The target is the PTS sugar transporter subunit IIABC from Mycoplasmopsis cynos.

Target sequence: MNKMKKKIEHKKNTIYQVDDLPFKISTLNSYLGVENYRVIDSKPSRLNIEIKDIAKVDLEKIKKLKGVSGIFVKSSTISIILGVYTNSVYQALNNNKRG

Starting nanobody, numbered sequentially along the chain: QVQLVESGGGLVQAGGSLRLSCAVSGRTSSITDVGWFRQAPGKEREFVAGILVLAGLTYVADSAKGRFTISRDNAKNSVYLQMDSLKPEDTALYYCAAAEEYSVDGYHKQERYDYWGQGTQVTVSS

Folding the sequences together gives this model.
Amino acid sequence: MNKMKKKIEHKKNTIYQVDDLPFKISTLNSYLGVENYRVIDSKPSRLNIEIKDIAKVDLEKIKKLKGVSGIFVKSSTISIILGVYTNSVYQALNNNKRG
Amino acid sequence: QVQLVESGGGLVQAGGSLRLSCAVSGRTSSITDVGWFRQAPGKEREFVAGILVLAGLTYVADSAKGRFTISRDNAKNSVYLQMDSLKPEDTALYYCAAAEEYSVDGYHKQERYDYWGQGTQVTVSS
């Protein structure tokens, strides 16, 4: 019983997720651009976002956000690697009103 | 699937300029990122510059900053590397490479690129 409890405690699903946001969602929203994105889906550690104009996205500032371990672009889709924060950020972006 | 053909290499005096071209053909809509790499004899292939083709966002290796500019012409499916203030240490075989996925932390790694050209020689004399 000397192991870190974080390693042993699983949520009910098979995905390691926490409820806390690692940054203010308004910050990510500003880096993606006003009315510039649509959340596509959430994978176990990866948030997929469709971008209207990729030149408006501040990829470097998003990379530096807490909890972001990587960013990939494929065509007009951005994937943000968020690990345990993926679901909380996904829900926050979807609940953020953008049109 | 995707073919890349480089051109524009040659011999140039130190301080001179060259413009390299990379013609991209095939399933070009699948390409997100085009980059230039170079390899001098006895050295590892190294990243020079890259561009997100849809956005025109560019990234240039520290050794080339202020001297090299990458640009695109999407109508011609071509990417250009303008090389100014050339130095003898820029002498290398220059490769164009294309990737279906761009990685913010991995754009400088050759293993991230799916397609490669045959290379064009740049020789900078003293």
């Amino acid at each position: 019983m000397n192991k870190m409890k974080k390693k042993i405690e699983h949520k009910k699903n098979t995905i390691y997720q926490v409820d806390d946001l690692p940054f203010k969602i308004s910050t990510l929203n500003s880096y993606l651009g006003v009315e510039n994105y649509r959340v596509i889906d959430s994978k176990p550690s990866r948030l997929n976002i469709e971008i209207k104009d990729i030149a408006k996205v501040d990829l470097e500032k998003i990379k530096k956000l807490k909890g972001v371990s990587g960013i990939f672009v494929k065509s007009s889709t951005i994937s943000i690697i968020l690990g345990v924060y993926t679901n909380s950020v996904y829900q926050a972006l979807n609940n953020n009103k953008r049109g | 699937q995707v073919q890349l053909v480089e051109s524009g290499g040659g011999l140039v005096q130190a301080g001179g300029s060259l413009r390299l071209s990379c013609a991209v053909s095939g399933r070009t809509s699948s390409i997100t990122d085009v980059g230039w790499f170079r390899q001098a004899p006895g050295k590892e292939r190294e990243f020079v510059a890259g561009i997100l083709v849809l956005a025109g966002l560019t990234y240039v290796a520290d050794s080339a900053k202020g001297r090299f500019t990458i640009s695109r012409d999407n109508a011609k499916n071509s990417v250009y590397l303008q090389m100014d203030s050339l130095k003898p240490e820029d002498t290398a075989l220059y490769y164009c490479a294309a990737a279906e996925e761009y990685s913010v932390d991995g754009y400088h790694k050759q293993e991230r690129y799916d397609y490669w050209g045959q290379g064009t020689q740049v020789t900078v004399s003293s």

Every structure and binding effect described here was predicted by computation, not measured.

## Round 1: T32->H

The substitution T32->H in the binder's CDR1 was predicted to diminish binding. Threonine had rested against target V73 and hydrogen-bonded to the backbone of target S75. The histidine variant could not be placed reliably, so its contacts were unknown. The starting nanobody remained the working design.

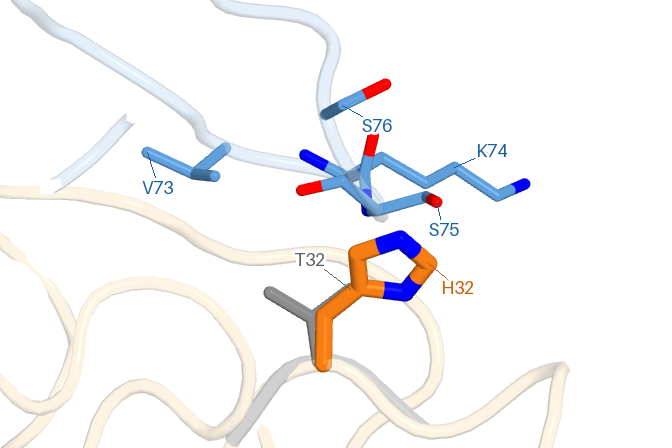
T32->H overlaid on the earlier pose, with the old side chain in gray, the new one in orange and target V73, K74, S75 and S76 in blue. Throughout, dashed lines are the polar contacts of just the one model drawn; the description keeps to bonds found in a majority of the models.

## Round 2: L54->S, A55->W and Y102->F

Combining L54->S and A55->W in CDR2 with Y102->F in CDR3 was predicted to boost binding greatly. The binder's alanine had reached only target I54 and A55. Tryptophan spread across the hydrophobic target residues I54, V57, L59, V73 and I78, and hydrogen-bonded to the backbone of S75.

Binder S54 gave up leucine's contact with target S75 and only grazed target I54, while F102 kept tyrosine's packing and backbone hydrogen bond with target V73. Tryptophan changed the contacts most, but this round could not separate the three effects. All three substitutions entered the working design.

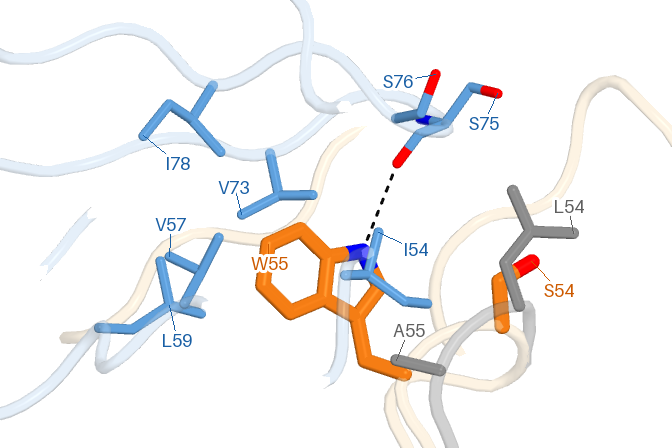
A55->W and L54->S with target I54, V57, L59, V73, S75 and I78.

## Round 3: F102->I

With F102->I in CDR3, the nanobody was far less likely to bind, by the model. Phenylalanine had lain against target V73 and paired with its backbone, whereas isoleucine yielded no dependable pose. Hydrophobicity alone was apparently not enough here, and F102 stayed.

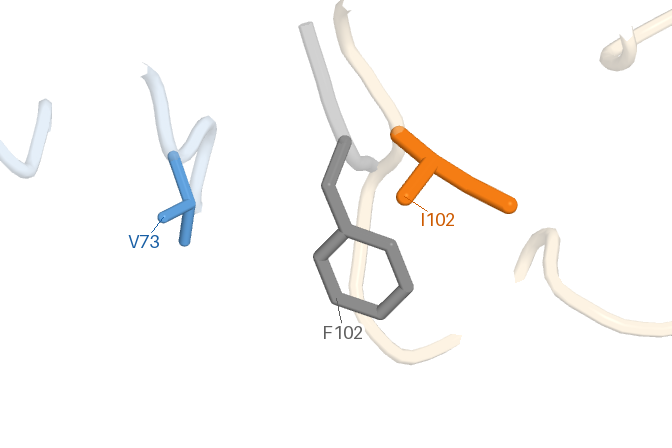
F102->I beside target V73.

## Round 4: W55->V

W55->V in CDR2 was far inferior by the score. The model could not settle on a placement for this variant. A short, branched valine may have been a poor fit for the patch around target I54 and V73 that tryptophan had covered. W55 was kept.

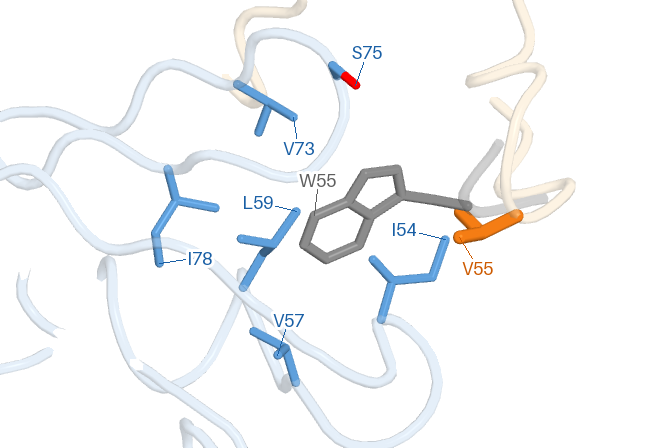
W55->V overlaid on the earlier pose, among target I54, V57, L59, V73 and I78.

## Round 5: V104->L

V104->L in CDR3 was predicted to boost binding. Like valine, leucine packed against target K63 and I71 and made a backbone hydrogen bond with I71. Being one carbon longer, it also reached target L59, and that extra hydrophobic contact probably explained the gain. L104 joined the working design.

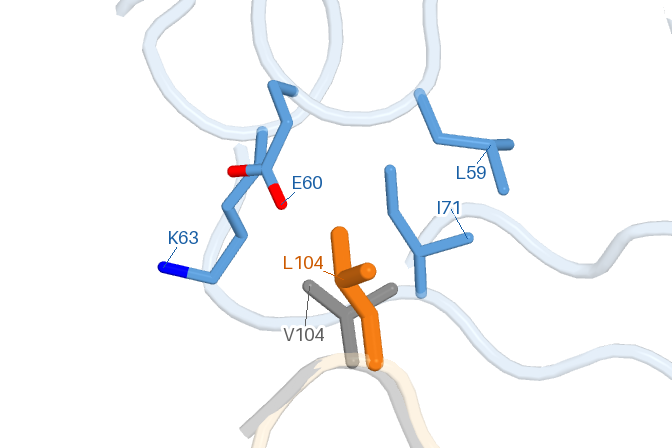
V104->L with target L59, E60, K63 and I71.

## Round 6: W55->I

The CDR2 substitution W55->I was predicted to diminish binding sharply. In the working design, tryptophan now touched target I51, I54, V73, S76 and I78 and still bonded to the S75 backbone. Isoleucine retained only target I54. Like valine, it branches next to the backbone, which may have limited how it could lie on this surface. It was not adopted.

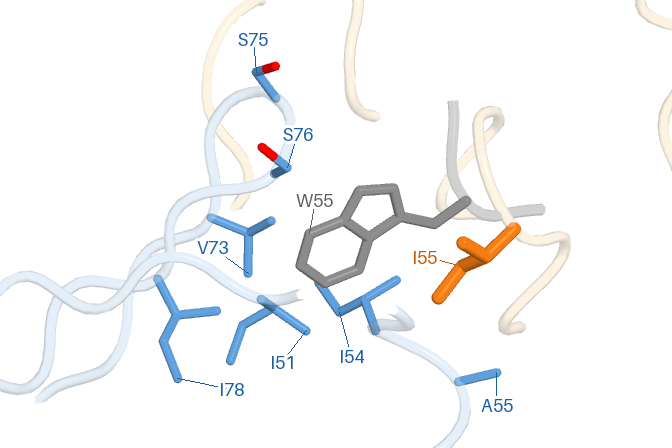
W55->I among target I51, I54, V73, S75, S76 and I78.

## Round 7: S54->G, Y59->K and F102->T

Together, S54->G and Y59->K in CDR2 and F102->T in CDR3 made the design much less likely to bind, by the model. No trustworthy pose emerged. Of the three original binder residues, only F102 had held a steady contact, with target V73. Its loss was a plausible cause, though not an isolated one, and the set was dropped.

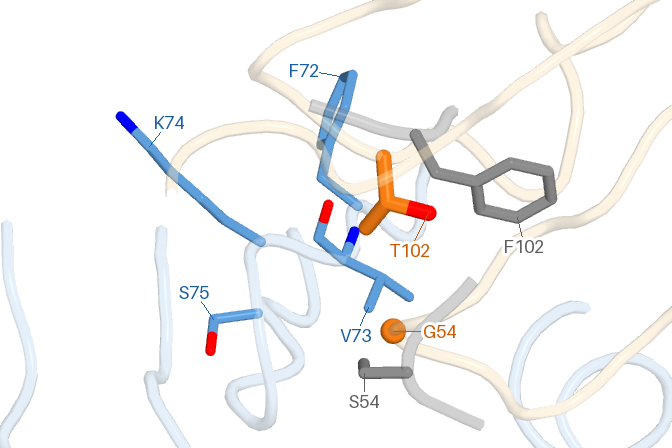
F102->T and S54->G overlaid on the earlier pose, near target F72, V73, K74 and S75.

## Round 8: F102->R

By the score, F102->R in CDR3 was far inferior to the working design. The variant could not be positioned with confidence. A flexible, charged arginine was presumably a poor replacement for a flat ring against nonpolar target V73, and phenylalanine remained.

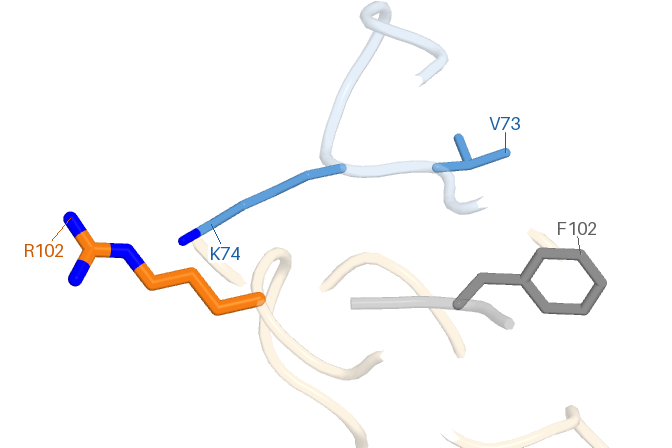
F102->R overlaid on the earlier pose, beside target V73 and K74.

## Round 9: F102->I with L104 present

F102->I, now made in the design carrying L104, was again predicted to diminish binding severely. Once more, no reliable pose replaced the one with phenylalanine against target V73. The extra packing from nearby binder L104 evidently did not compensate, and the working design stood.

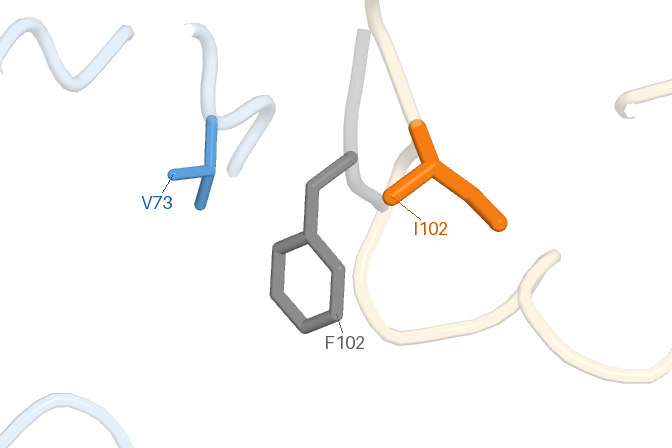
F102->I next to target V73.

## Round 10: S54->N

S54->N in CDR2 left predicted binding essentially unchanged. Neither serine nor asparagine made a lasting contact with the target, so exchanging these small polar residues seemed to matter little. Serine was retained.

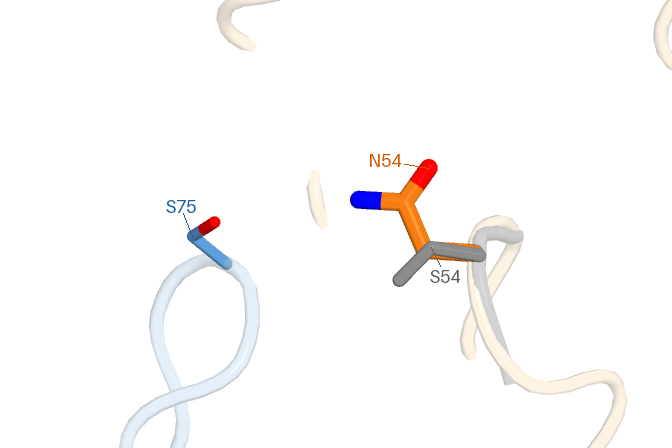
S54->N near target S75.

## Round 11: S54->Y

At the same position, S54->Y made the nanobody more likely to bind, by the model. Where serine had lacked a steady partner, tyrosine lay against the target loop residues S75 and S76. Binder L57 also gained a contact with target I54. The large ring probably bridged a gap that the small polar side chains left open, and Y54 was carried forward.

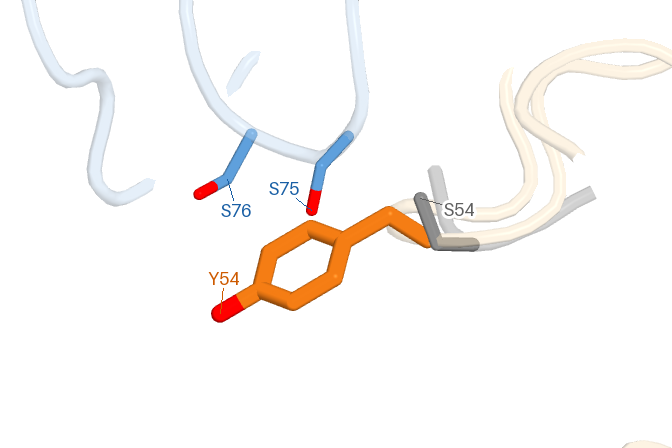
S54->Y with target S75 and S76.

## Round 12: L104->M

L104->M in CDR3 was predicted to diminish binding greatly. Methionine kept all of leucine's contacts and added target E60. Elsewhere, binder W55 gained target V57, L59 and a hydrogen bond to the S75 backbone, while binder Y54 lost target S75 and S76, and binder T32 lost target K74.

These shifts suggested that the binder had settled differently, but they did not clearly explain so large a drop. Leucine stayed.

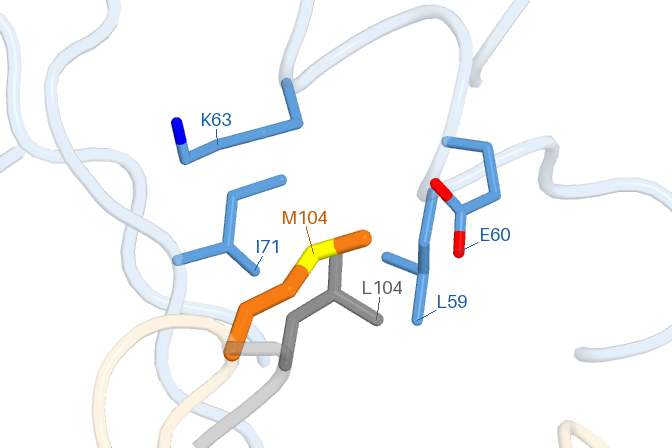
L104->M with target L59, E60, K63 and I71.

## Round 13: E100->K

The charge reversal E100->K in CDR3 was far inferior by the score. Glutamate had only brushed target V73 and K74, and lysine only brushed K74, so direct contacts explained little. Repulsion from this lysine-rich target was one possible reason. The working design kept E100.

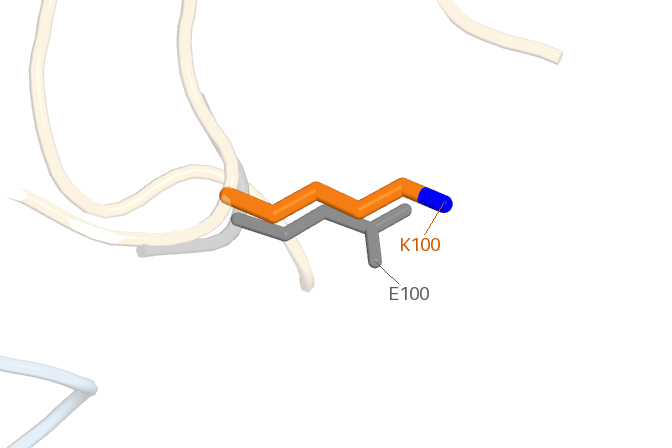
E100->K, with no target residue close enough to be drawn.

## Round 14: T32->H, D33->A and Y54->S

With T32->H and D33->A in CDR1 and Y54->S in CDR2, the design was about as likely to bind as before, by the model. Histidine preserved threonine's hydrogen bond to the target S75 backbone and packed against K74 and S75 instead of V73 and K74. Binder S54 touched target S75 but not S76, and position 33 had no steady contact either way.

Binder L52 picked up target V73, binder W55 traded target I51 and S76 for V57 and L59, and binder L57 lost target I54. Individually, H32 and S54 had each trailed the residue they replaced here, so their effects appeared to depend on context. None of the three was adopted.

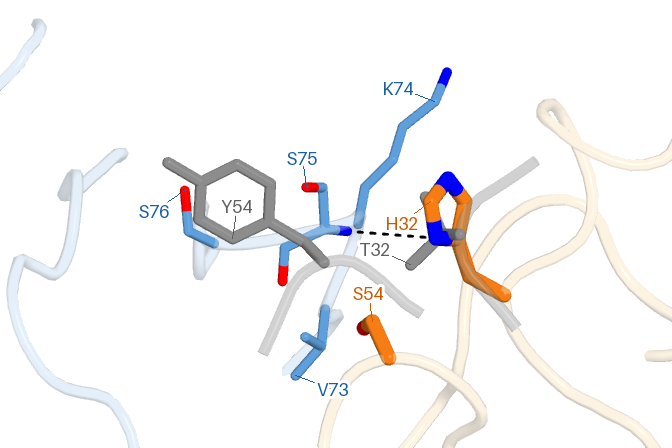
T32->H and Y54->S with target V73, K74, S75 and S76.

## Round 15: Y54->L, W55->A and R112->N

Y54->L and W55->A in CDR2, along with R112->N in CDR3, were predicted to diminish binding. Leucine merely skimmed the target, alanine kept only target I54 of tryptophan's partners, and asparagine lost arginine's faint contact with target F72.

The salt bridge from binder E101 to target R46 also disappeared, as did the contacts of binder T32 with target K74 and binder L57 with target I54. Thinner CDR2 packing may have contributed, but no single substitution could be blamed. All were discarded.

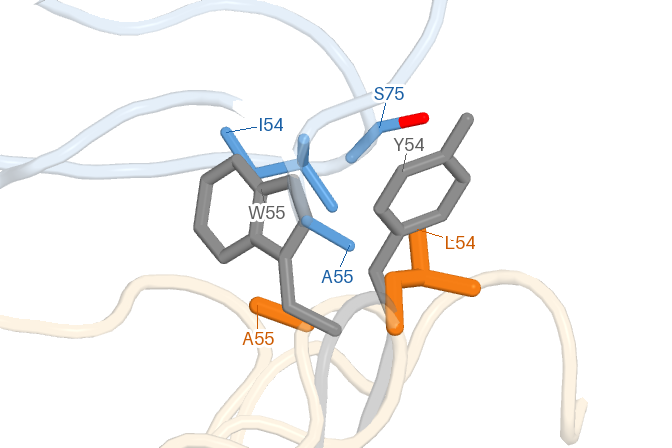
W55->A and Y54->L near target I54, A55 and S75, with the old binder overlaid on the new pose.

## Round 16: W55->F, E100->F and F102->W

A variant carrying W55->F in CDR2 and both E100->F and F102->W in CDR3 was far less likely to bind, by the model. It resized two rings that had packed against target V73 and removed a negative charge. With no reliable pose and three simultaneous changes, the cause remained open. The working design was unchanged.

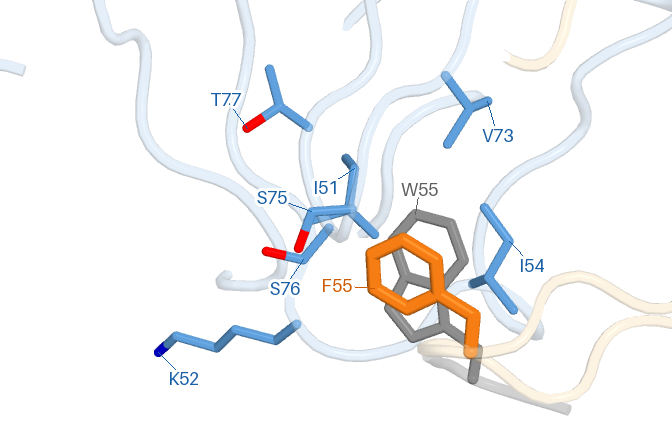
W55->F overlaid on the earlier pose, among target I51, I54, V73, S75 and S76.

## Round 17: W55->L

W55->L in CDR2 was roughly level with the working design by the score. Leucine held on to target I54 and S76 but lost I51 and V73, while binder L52 gained a contact with target V73 and perhaps compensated.

Leucine branches farther from the backbone than valine or isoleucine, so shape may have mattered more than size, although those two were tested before binder Y54 arrived. Tryptophan remained in place.

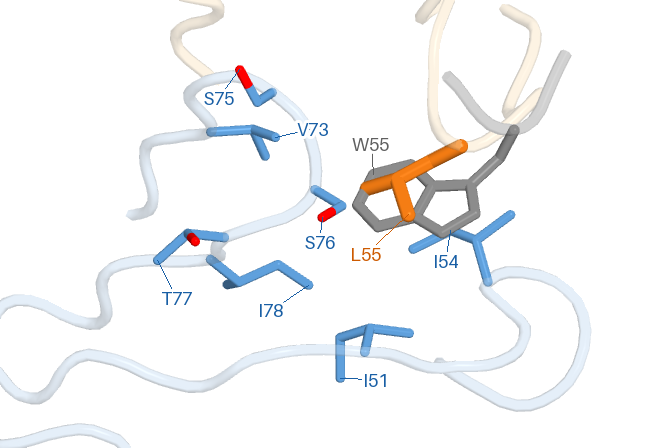
W55->L among target I51, I54, V73, S76 and I78.

## Round 18: S103->A

S103->A in CDR3 was predicted to diminish binding. Both residues packed against target F72, so the contacts did not account for the difference. Serine's hydroxyl may have helped support the loop's shape, and S103 was kept.

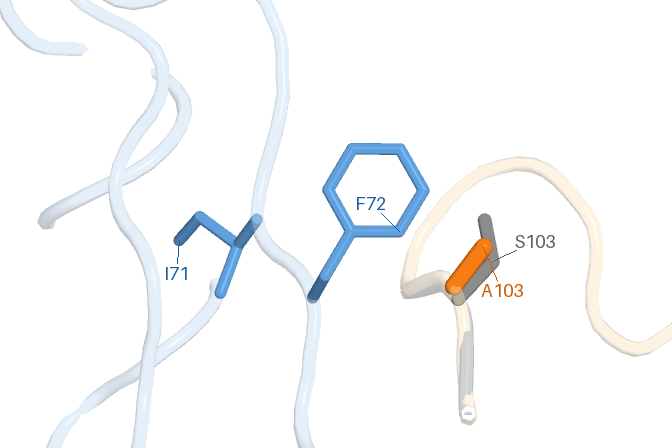
S103->A beside target I71 and F72.

## The final design and what the target wants

The best design came from round 11 and was far superior to the start by the score, with a confidently predicted interface. Its net substitutions were L54->Y (by way of serine), A55->W, Y102->F and V104->L.

Final sequence: QVQLVESGGGLVQAGGSLRLSCAVSGRTSSITDVGWFRQAPGKEREFVAGILVYWGLTYVADSAKGRFTISRDNAKNSVYLQMDSLKPEDTALYYCAAAEEFSLDGYHKQERYDYWGQGTQVTVSS

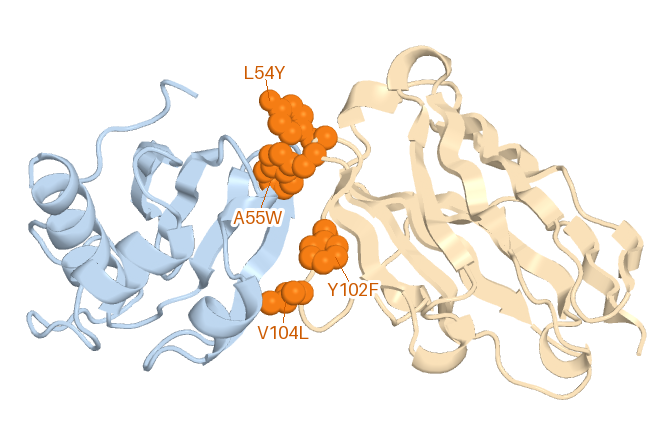
The final complex, with the target in pale blue, the binder in pale orange and side chains that differ from the start as orange spheres.

The predictions favored a CDR3 running along the target strand from I71 to V73, held by backbone hydrogen bonds from binder positions 102 and 104. Phenylalanine suited 102, where the starting tyrosine made the same contacts. Leucine did best at 104, reaching target L59 where valine had not. Around them, binder E101 and S103 packed against target F72, and binder E101 and D105 formed salt bridges with target R46 and K63, respectively.

In CDR2, the predictions favored tryptophan at 55, with leucine a comparable option, against the hydrophobic patch around target I54, which binder L57 also touched. Tyrosine at 54 covered target S75 and S76, and threonine at 32 in CDR1 hydrogen-bonded to the backbone of that same loop.

The changes to avoid, by the model, were valine or isoleucine at binder position 55, isoleucine or arginine at 102, methionine at 104, lysine in place of E100 and alanine in place of S103. Histidine at 32 was unfavorable alone and was tolerated only alongside other substitutions.